Mutating a minibinder against a Streptomyces acyl carrier protein

The target, an acyl carrier protein from Streptomyces: MTQSLFDQVADELVKAFQVDREDITPDSTLEELGLDSLALMELTVRFEDQTGLELPDTEDARLGTRSTLADITAVLGTVLPSGASGSPIFPHQTQPEGTS

The starting binder, 94 residues long: SRRLRRRWERYARRLRREARARGLELTIDSSDNIYLYFEGYRARIERRRDGYIAYIYRENDDRPTVYYFDRRGYSLPVVIIRAFRILLYLIRQR

Modelled complex:
Amino acid sequence: MTQSLFDQVADELVKAFQVDREDITPDSTLEELGLDSLALMELTVRFEDQTGLELPDTEDARLGTRSTLADITAVLGTVLPSGASGSPIFPHQTQPEGTS
Amino acid sequence: SRRLRRRWERYARRLRREARARGLELTIDSSDNIYLYFEGYRARIERRRDGYIAYIYRENDDRPTVYYFDRRGYSLPVVIIRAFRILLYLIRQR
Repeated sequence: MTQSLFDQVADELVKAFQVDREDITPDSTLEELGLDSLALMELTVRFEDQTGLELPDTEDARLGTRSTLADITAVLGTVLPSGASGSPIFPHQTQPEGTS
Repeated sequence: SRRLRRRWERYARRLRREARARGLELTIDSSDNIYLYFEGYRARIERRRDGYIAYIYRENDDRPTVYYFDRRGYSLPVVIIRAFRILLYLIRQR
């Protein structure tokens, strides 16, 4: 069974950015979730680290804190190969923050 | 690595732009260590064999809060972004 890219992004926002899962919908913006443009940068860099892929600059993709999660997920999806199903894009966290 | 340095340089430029948009000055020095200076708050990022250490200093306080980042879960660019987010969080708490 394939977890959607949106669900993987949502899980990362919960785990690494301490967002409440119940607040996350495709129409949510980062701003509405209490996240700023630096959080967007961190998310994109984490994605690049885990996949080895390079995203377009957020300015070129016209992404900002007022973008919806659907918009952000769509941009991430443009660089993924179609055969990437079944594996997490964001593996288990090894964070030093003491968040669990 | 050369790929990680190139990516860091791209994100460092964006980080400076983000600070300027907020009316703040951000200085990054990467000769031996990464230093972030932000309205009297400071961060120093030190490379270790198994990861990174970020030392976060509040304004007029010589005692840092220390954050450890395992290399398996954190690249240098992510550590720098996280340190900047921590500094901004602390400044907003003033």

The site is an acidic surface with a nonpolar patch formed by the target's Leu38, Met41 and Val45. The binder lays two helices across it, surrounded by arginines that reach target carboxylates, while a strand and loop meet the target's tail near Pro96. All structures and outcomes here are computed, not measured. Each mutant is made from, and compared with, the best design so far, called the parent.

Mutant 1. Arginine 82 to aspartate changes a second-helix residue that forms a salt bridge with the target's Glu42 but also lies near the target's like-charged Arg46. If you make this mutation, predicted binding goes down. Asp82 finds no lasting partner. Reversing the charge probably costs more at Glu42 than it relieves at Arg46, so the parent stays.

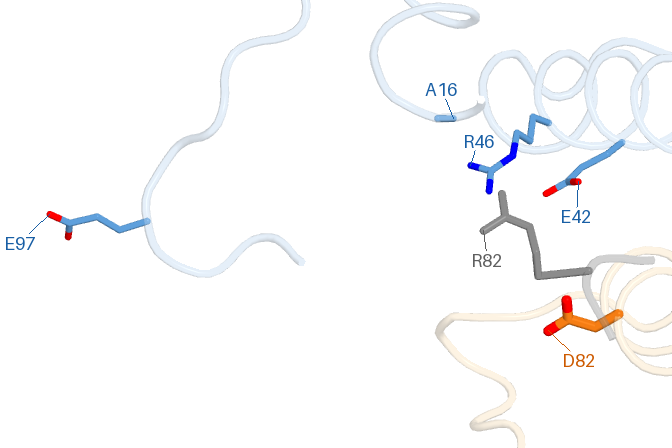
Arginine 82 to aspartate near target Glu42 and Arg46, with the old side chain gray, the new one orange and target residues blue. The close-ups each come from a single predicted structure, whose polar contacts are dashed; the text follows the consensus of the predictions, so the two can differ.

Mutant 2. Glutamate 18 to tyrosine is paired with serine 75 to glycine. Glu18, in the first helix, hydrogen-bonds to the target's Ser37 and rests against its Leu38; Ser75, in a loop, hydrogen-bonds to the target's Asp49. The prediction marks this as probably a worse binder. Tyr18 still meets Leu38, but both hydrogen bonds disappear, as does the salt bridge from binder Arg7 to target Glu48. Lost polar contacts may explain the drop, though neither mutation can be blamed alone.

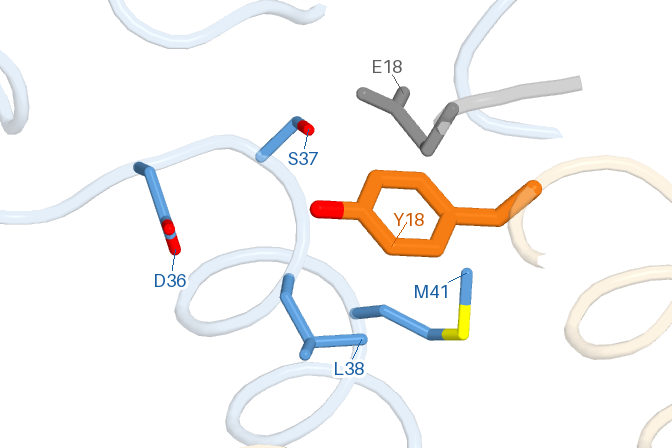
Glutamate 18 to tyrosine, with target Asp36, Ser37, Leu38 and Met41.

Mutant 3. Arginine 10 to tryptophan replaces a first-helix residue that pairs with the target's Glu54. Bearing this substitution, the binder is predicted to bind with about the same strength. Trp10 only grazes the target's Asp57. The salt bridge seems dispensable, perhaps because water competes well for exposed charges. With no gain, the parent is kept.

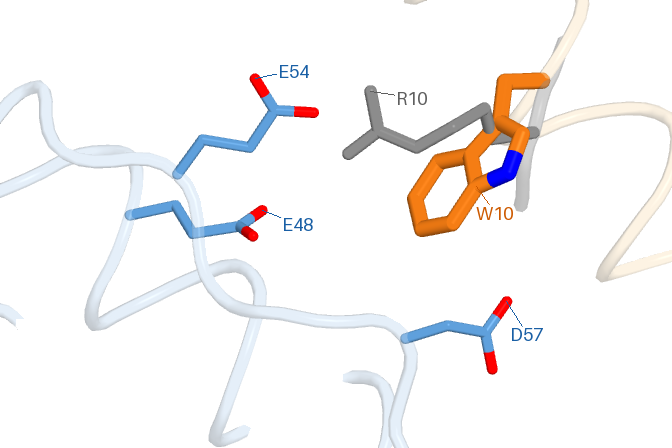
Arginine 10 to tryptophan, with target Glu48, Glu54 and Asp57.

Mutant 4. Arginine 17 to tyrosine alters a residue farther along that helix, which bridges to the target's Glu59. In the model, this variant engages the target about as strongly as the parent does. Tyr17 makes only glancing contact with Glu59, suggesting that this ion pair also contributes little. The mutation is not kept.

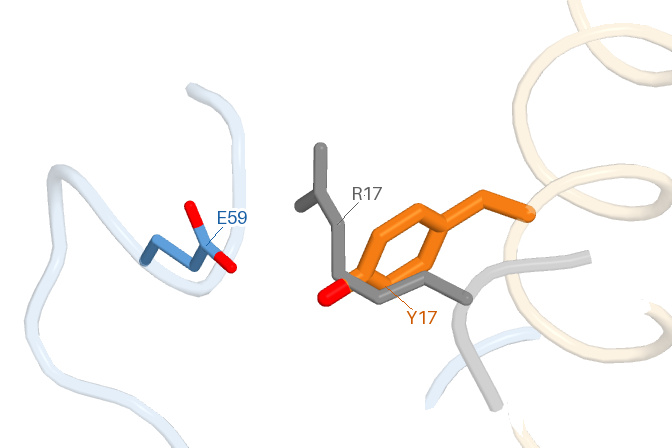
Arginine 17 to tyrosine, with target Glu59.

Mutant 5. Arginine 10 to valine comes with valine 78 to glutamine. Arg10 pairs with the target's Glu54, and Val78, in the second helix, sits against the target's Glu42, Val45 and Arg46. Together the mutations weaken predicted binding. Val10 loses touch with the target, while Gln78 keeps Val45 and Arg46 and adds a hydrogen bond to target Asp49. Since position 10 tolerates tryptophan, suspicion falls on the longer, polar glutamine, but valine's poor fit to helices could also matter.

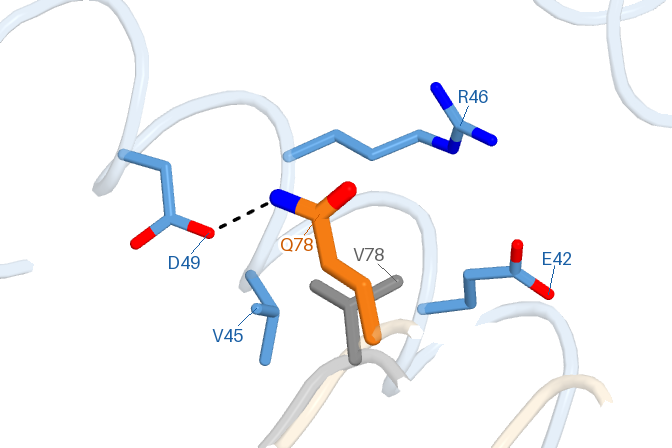
Valine 78 to glutamine, with target Glu42, Val45, Arg46 and Asp49.

Mutant 6. Phenylalanine 69 to valine shrinks a strand residue that lies against the target's Pro96. If we introduce it, we expect binding to hold steady. Val69 no longer reaches the target, while binder Arg22 picks up target Leu38 and binder Tyr74 picks up target Arg46. Either the ring matters little or these contacts compensate. The starting design remains the parent.

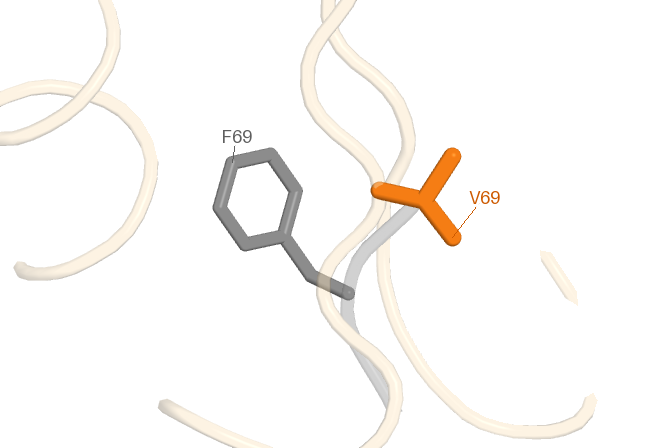
Phenylalanine 69 to valine, with the old binder superimposed on the new pose and no target residue near enough to draw.

Mutant 7. Valine 78 to alanine, on its own, trims the side chain that meets the target's Glu42, Val45 and Arg46. Make this mutation and computed binding goes up. Ala78 only brushes the target, but contacts appear elsewhere: binder Arg7 hydrogen-bonds to the backbone of target Val45, the backbone of binder Arg72 to target Gln50, and binder Arg22 meets target Leu38. A small, helix-friendly residue may let the surfaces settle together, which would also fit the result with glutamine. This mutant becomes the parent.

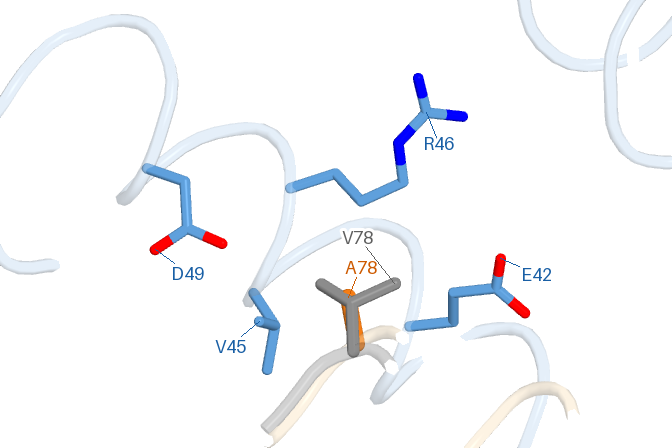
Valine 78 to alanine, with target Glu42, Val45, Arg46 and Asp49.

Mutant 8. Tyrosine 68 to leucine changes a strand residue in faint contact with the target's Pro96 and Thr99. The computed verdict is that this is probably a neutral change. Leu68 forms a backbone-to-backbone hydrogen bond with the target's Glu97. Such a bond needs no particular side chain and evidently brings no net benefit here, so Tyr68 stays.

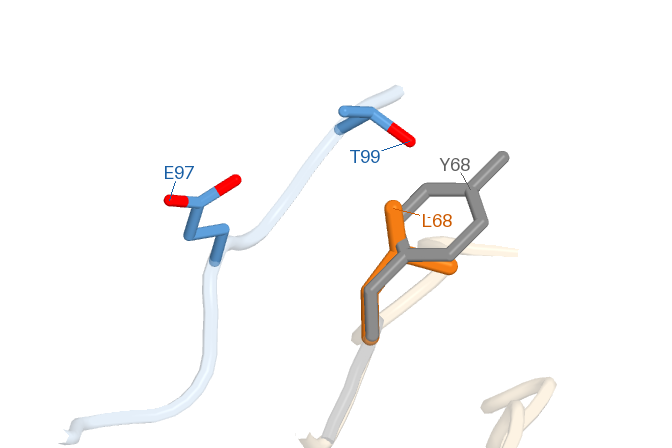
Tyrosine 68 to leucine, with target Glu97 and Thr99.

Mutant 9. Arginine 85 to methionine affects a second-helix residue that lies against the target's Phe17, Leu38 and Ala39 and forms a salt bridge with its Glu42. With this substitution, the binder is modelled to bind less strongly. Met85 preserves the nonpolar contacts but cannot pair with Glu42, and binder Arg82 no longer packs against that glutamate. Arginine probably suits this spot because it offers both a long aliphatic stem and a charged tip, and it is retained.

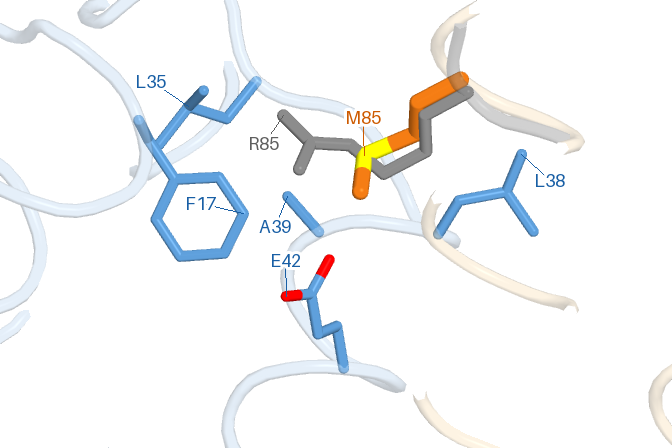
Arginine 85 to methionine, with target Phe17, Leu35, Leu38, Ala39 and Glu42.

Mutant 10. Arginine 14 to leucine is combined with leucine 24 to valine. Arg14, in the first helix, rests on the target's Met41 and pairs with its Asp57; Leu24, in a loop, has no regular target contact. This variant is predicted to engage the target more strongly than the parent does. Leu14 keeps Met41 and Val24 stays clear, while the salt bridges from positions 14 and 10 both go. Leucine plausibly covers the methionine without bringing a charge against it, although the two mutations are not tested separately. Both pass into the new parent.

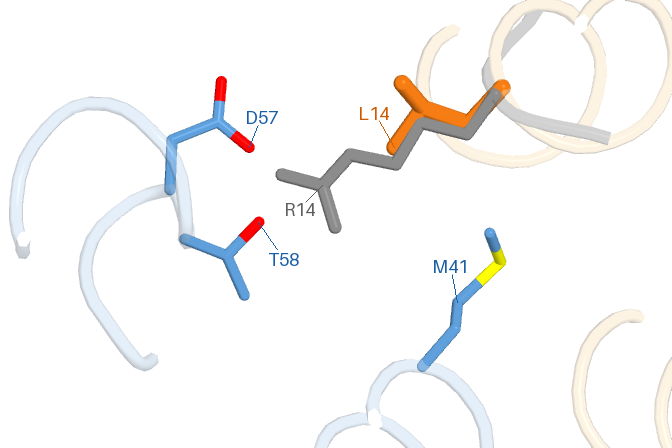
Arginine 14 to leucine, with target Met41, Asp57 and Thr58.

Mutant 11. Leucine 15 to phenylalanine accompanies isoleucine 81 to phenylalanine. From the first helix, Leu15 touches the target's Met41; from the second, Ile81 touches the target's Leu38, Met41, Glu42 and Val45. The pair lowers computed binding strength. Phe81 keeps the same neighbors, but Phe15 and binder Tyr11 both lose Met41. The added bulk of one or both rings probably disturbs the fit around that methionine, and neither is kept.

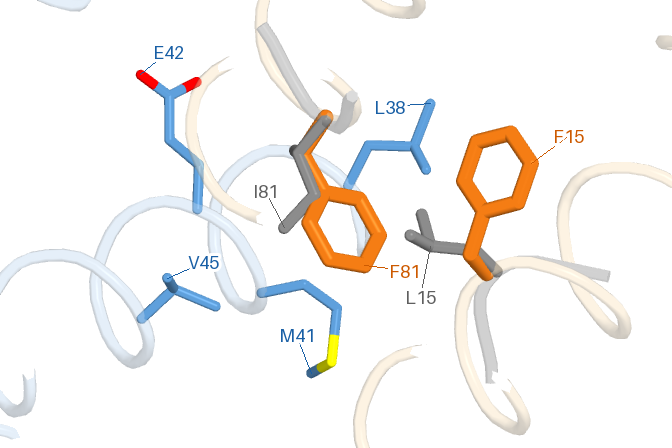
Leucine 15 and isoleucine 81 to phenylalanine, with target Leu38, Met41, Glu42 and Val45.

Mutant 12. Arginine 7 to alanine and arginine 22 to proline alter opposite ends of the first helix. Arg7 forms salt bridges with the target's Glu48 and Asp49, while Arg22 bridges to target Asp36, hydrogen-bonds to Ser37 and leans on Leu38. If we introduce both, the model shows far looser binding. No reliable arrangement of the complex emerges, so new contacts cannot be read. Neither replacement can supply the old polar contacts, and proline may also distort the helix. The parent stands.

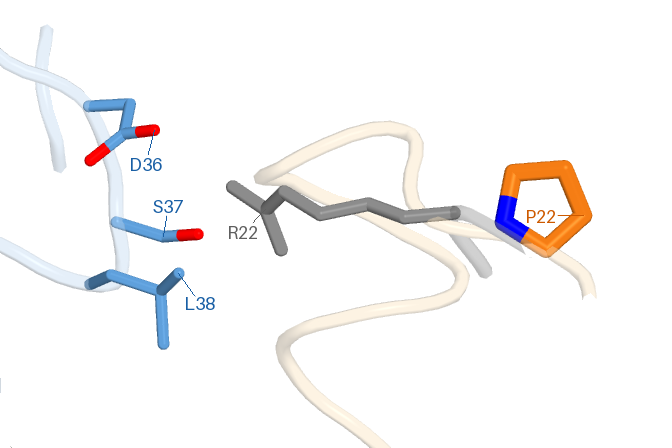
Arginine 22 to proline, superimposed on the parent's pose, with target Asp36, Ser37 and Leu38.

Mutant 13. Glycine 23 to arginine adds a charge at a loop position that makes no consistent contact with the target. If you make this mutation, predicted binding stays about where it was. Arg23 finds no partner either. Positive charge out of reach of the acidic surface seems to add little, and Gly23 remains.

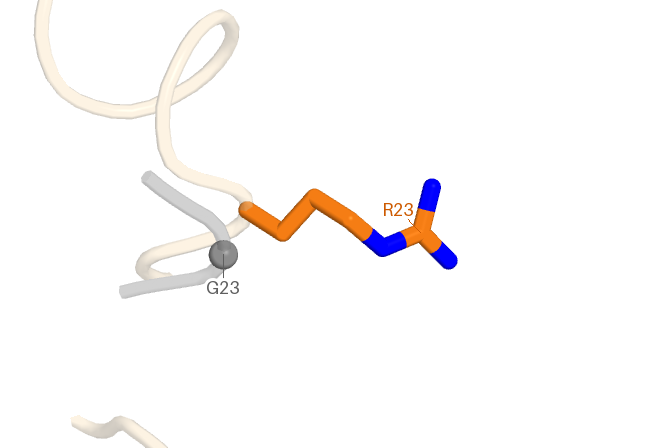
Glycine 23 to arginine, with no target residue near enough to draw.

Mutant 14. Arginine 7 to glutamine is made with glycine 73 to leucine. Arg7 pairs with the target's Glu48 and Asp49, and the backbone of Gly73, in a loop, hydrogen-bonds to the target's Gln50. The prediction reads: probably a better binder. Gln7 holds the same carboxylates through hydrogen bonds, and Leu73 keeps the backbone bond. Binder Arg6 and Arg10 take over target Glu54 from binder Arg3, which now lies against target Gly52. A shorter hydrogen-bond donor may seat this end of the helix better, though the credit could belong to either mutation. Both are carried forward.

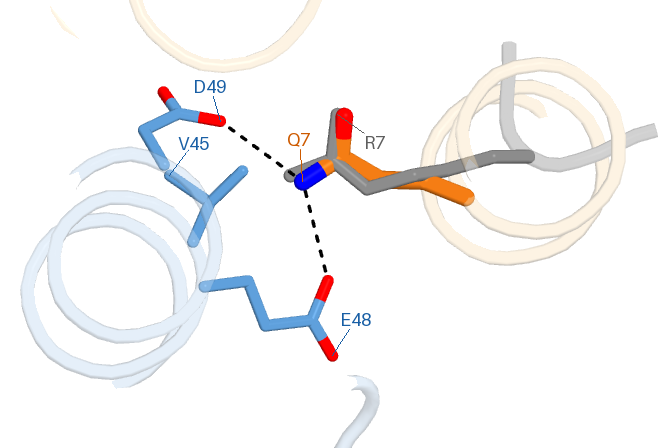
Arginine 7 to glutamine, with target Val45, Glu48 and Asp49.

Mutant 15. Valine 66 to tyrosine joins isoleucine 81 to tyrosine. Val66, in the strand, shares a backbone hydrogen bond with the target's Thr99, and Ile81 fits against the target's Met41, Glu42 and Val45. Carrying both, the binder is expected to bind far less strongly. The model cannot place it on the target with confidence. A large ring with a polar hydroxyl may crowd the center of the interface at position 81, echoing mutant 11, but in each case a second mutation clouds the reading. Neither tyrosine is kept.

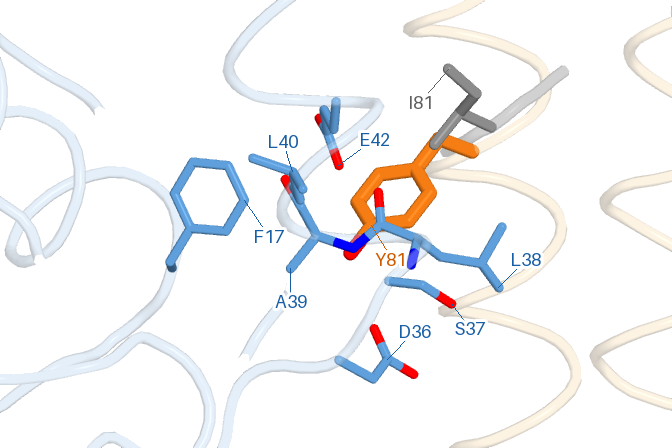
Isoleucine 81 to tyrosine, superimposed on the parent's pose, with target residues including Phe17, Leu38 and Glu42.

Mutant 16. Glutamate 18 to tryptophan is coupled with phenylalanine 84 to arginine. Both Glu18 and the second helix's Phe84 touch the target's Leu38, and Glu18 also hydrogen-bonds to the target's Ser37. As modelled, this variant engages the target far less strongly than the parent does, and its position on the target is uncertain. Tryptophan probably gives up the Ser37 bond, as tyrosine does in mutant 2, while arginine swaps a nonpolar ring for a charge beside Leu38. Either could be responsible, and both are dropped.

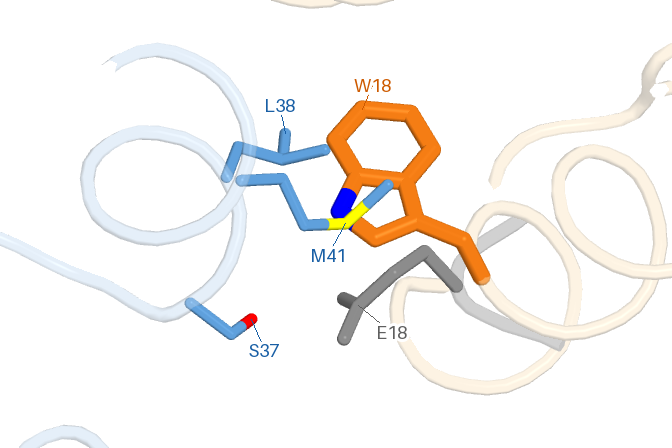
Glutamate 18 to tryptophan, superimposed on the parent's pose, with target Ser37, Leu38 and Met41.

Mutant 17. Tyrosine 68 to phenylalanine comes with leucine 73 to alanine. Tyr68 just skims the target's Pro96, and Leu73 bonds through its backbone to the target's Gln50. The pair has essentially no effect on predicted binding, so the parent is unchanged. Phe68 and Ala73 reproduce the old contacts. The leucine side chain therefore seems unnecessary, which points toward Gln7 as the useful part of mutant 14, unless simply replacing glycine is what helps.

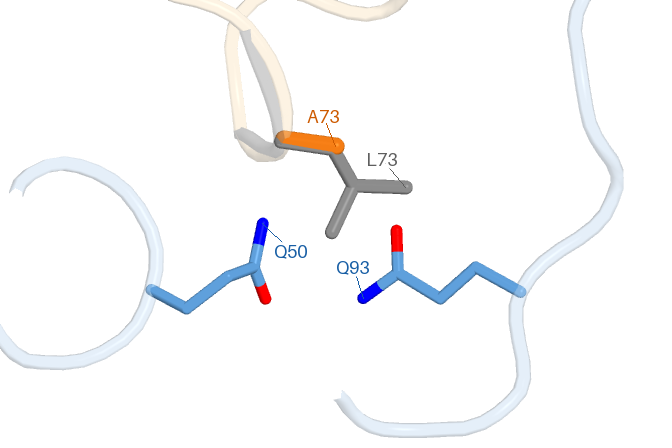
Leucine 73 to alanine, with target Gln50 and Gln93.

The best design overall is mutant 14, which has a confidently modelled interface and is predicted to bind far better than the starting binder. It carries arginine 7 to glutamine, arginine 14 to leucine, leucine 24 to valine, glycine 73 to leucine and valine 78 to alanine.

Its sequence: SRRLRRQWERYARLLRREARARGVELTIDSSDNIYLYFEGYRARIERRRDGYIAYIYRENDDRPTVYYFDRRLYSLPAVIIRAFRILLYLIRQR

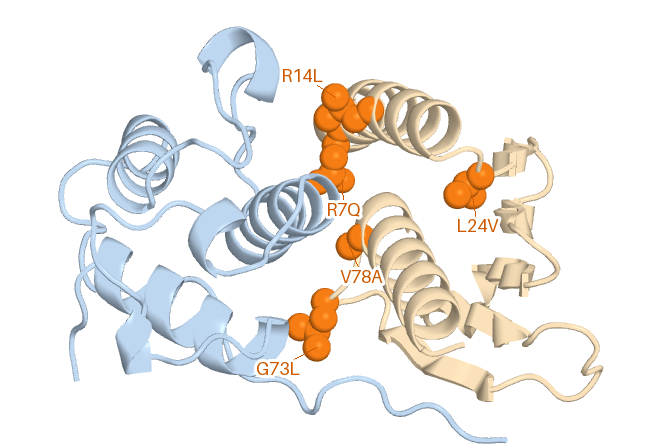
The final complex, with the target pale blue, the binder pale orange and side chains that differ from the start as orange spheres.

For this target, the predictions favor close nonpolar cover over its Leu38, Met41 and Val45. The binder supplies this with aliphatic Leu14, Leu15 and Ile81, flanked by aromatic Tyr11 and Phe84. At binder position 78 they favor a small side chain, alanine over valine.

Around that center, they favor polar groups with specific partners. The clearest are binder Arg82 and Arg85, both paired with target Glu42. With evidence only from paired mutations, they also favor hydrogen bonds from binder Gln7 to target Glu48 and Asp49, from Ser75 to Asp49 and from Glu18 to Ser37, along with binder Arg22 beside target Asp36. Binder positions 10, 17, 23, 68, 69 and 73 each accept a substitution with little predicted change, so not every salt bridge or tail contact needs preserving.

The predictions argue most directly against reversing the charge at binder position 82 or removing it at 85. They also caution against aromatic rings at 15, 18 and 81, glutamine at 78, arginine at 84, and alanine at 7 together with proline at 22, though each of these is seen only alongside another mutation.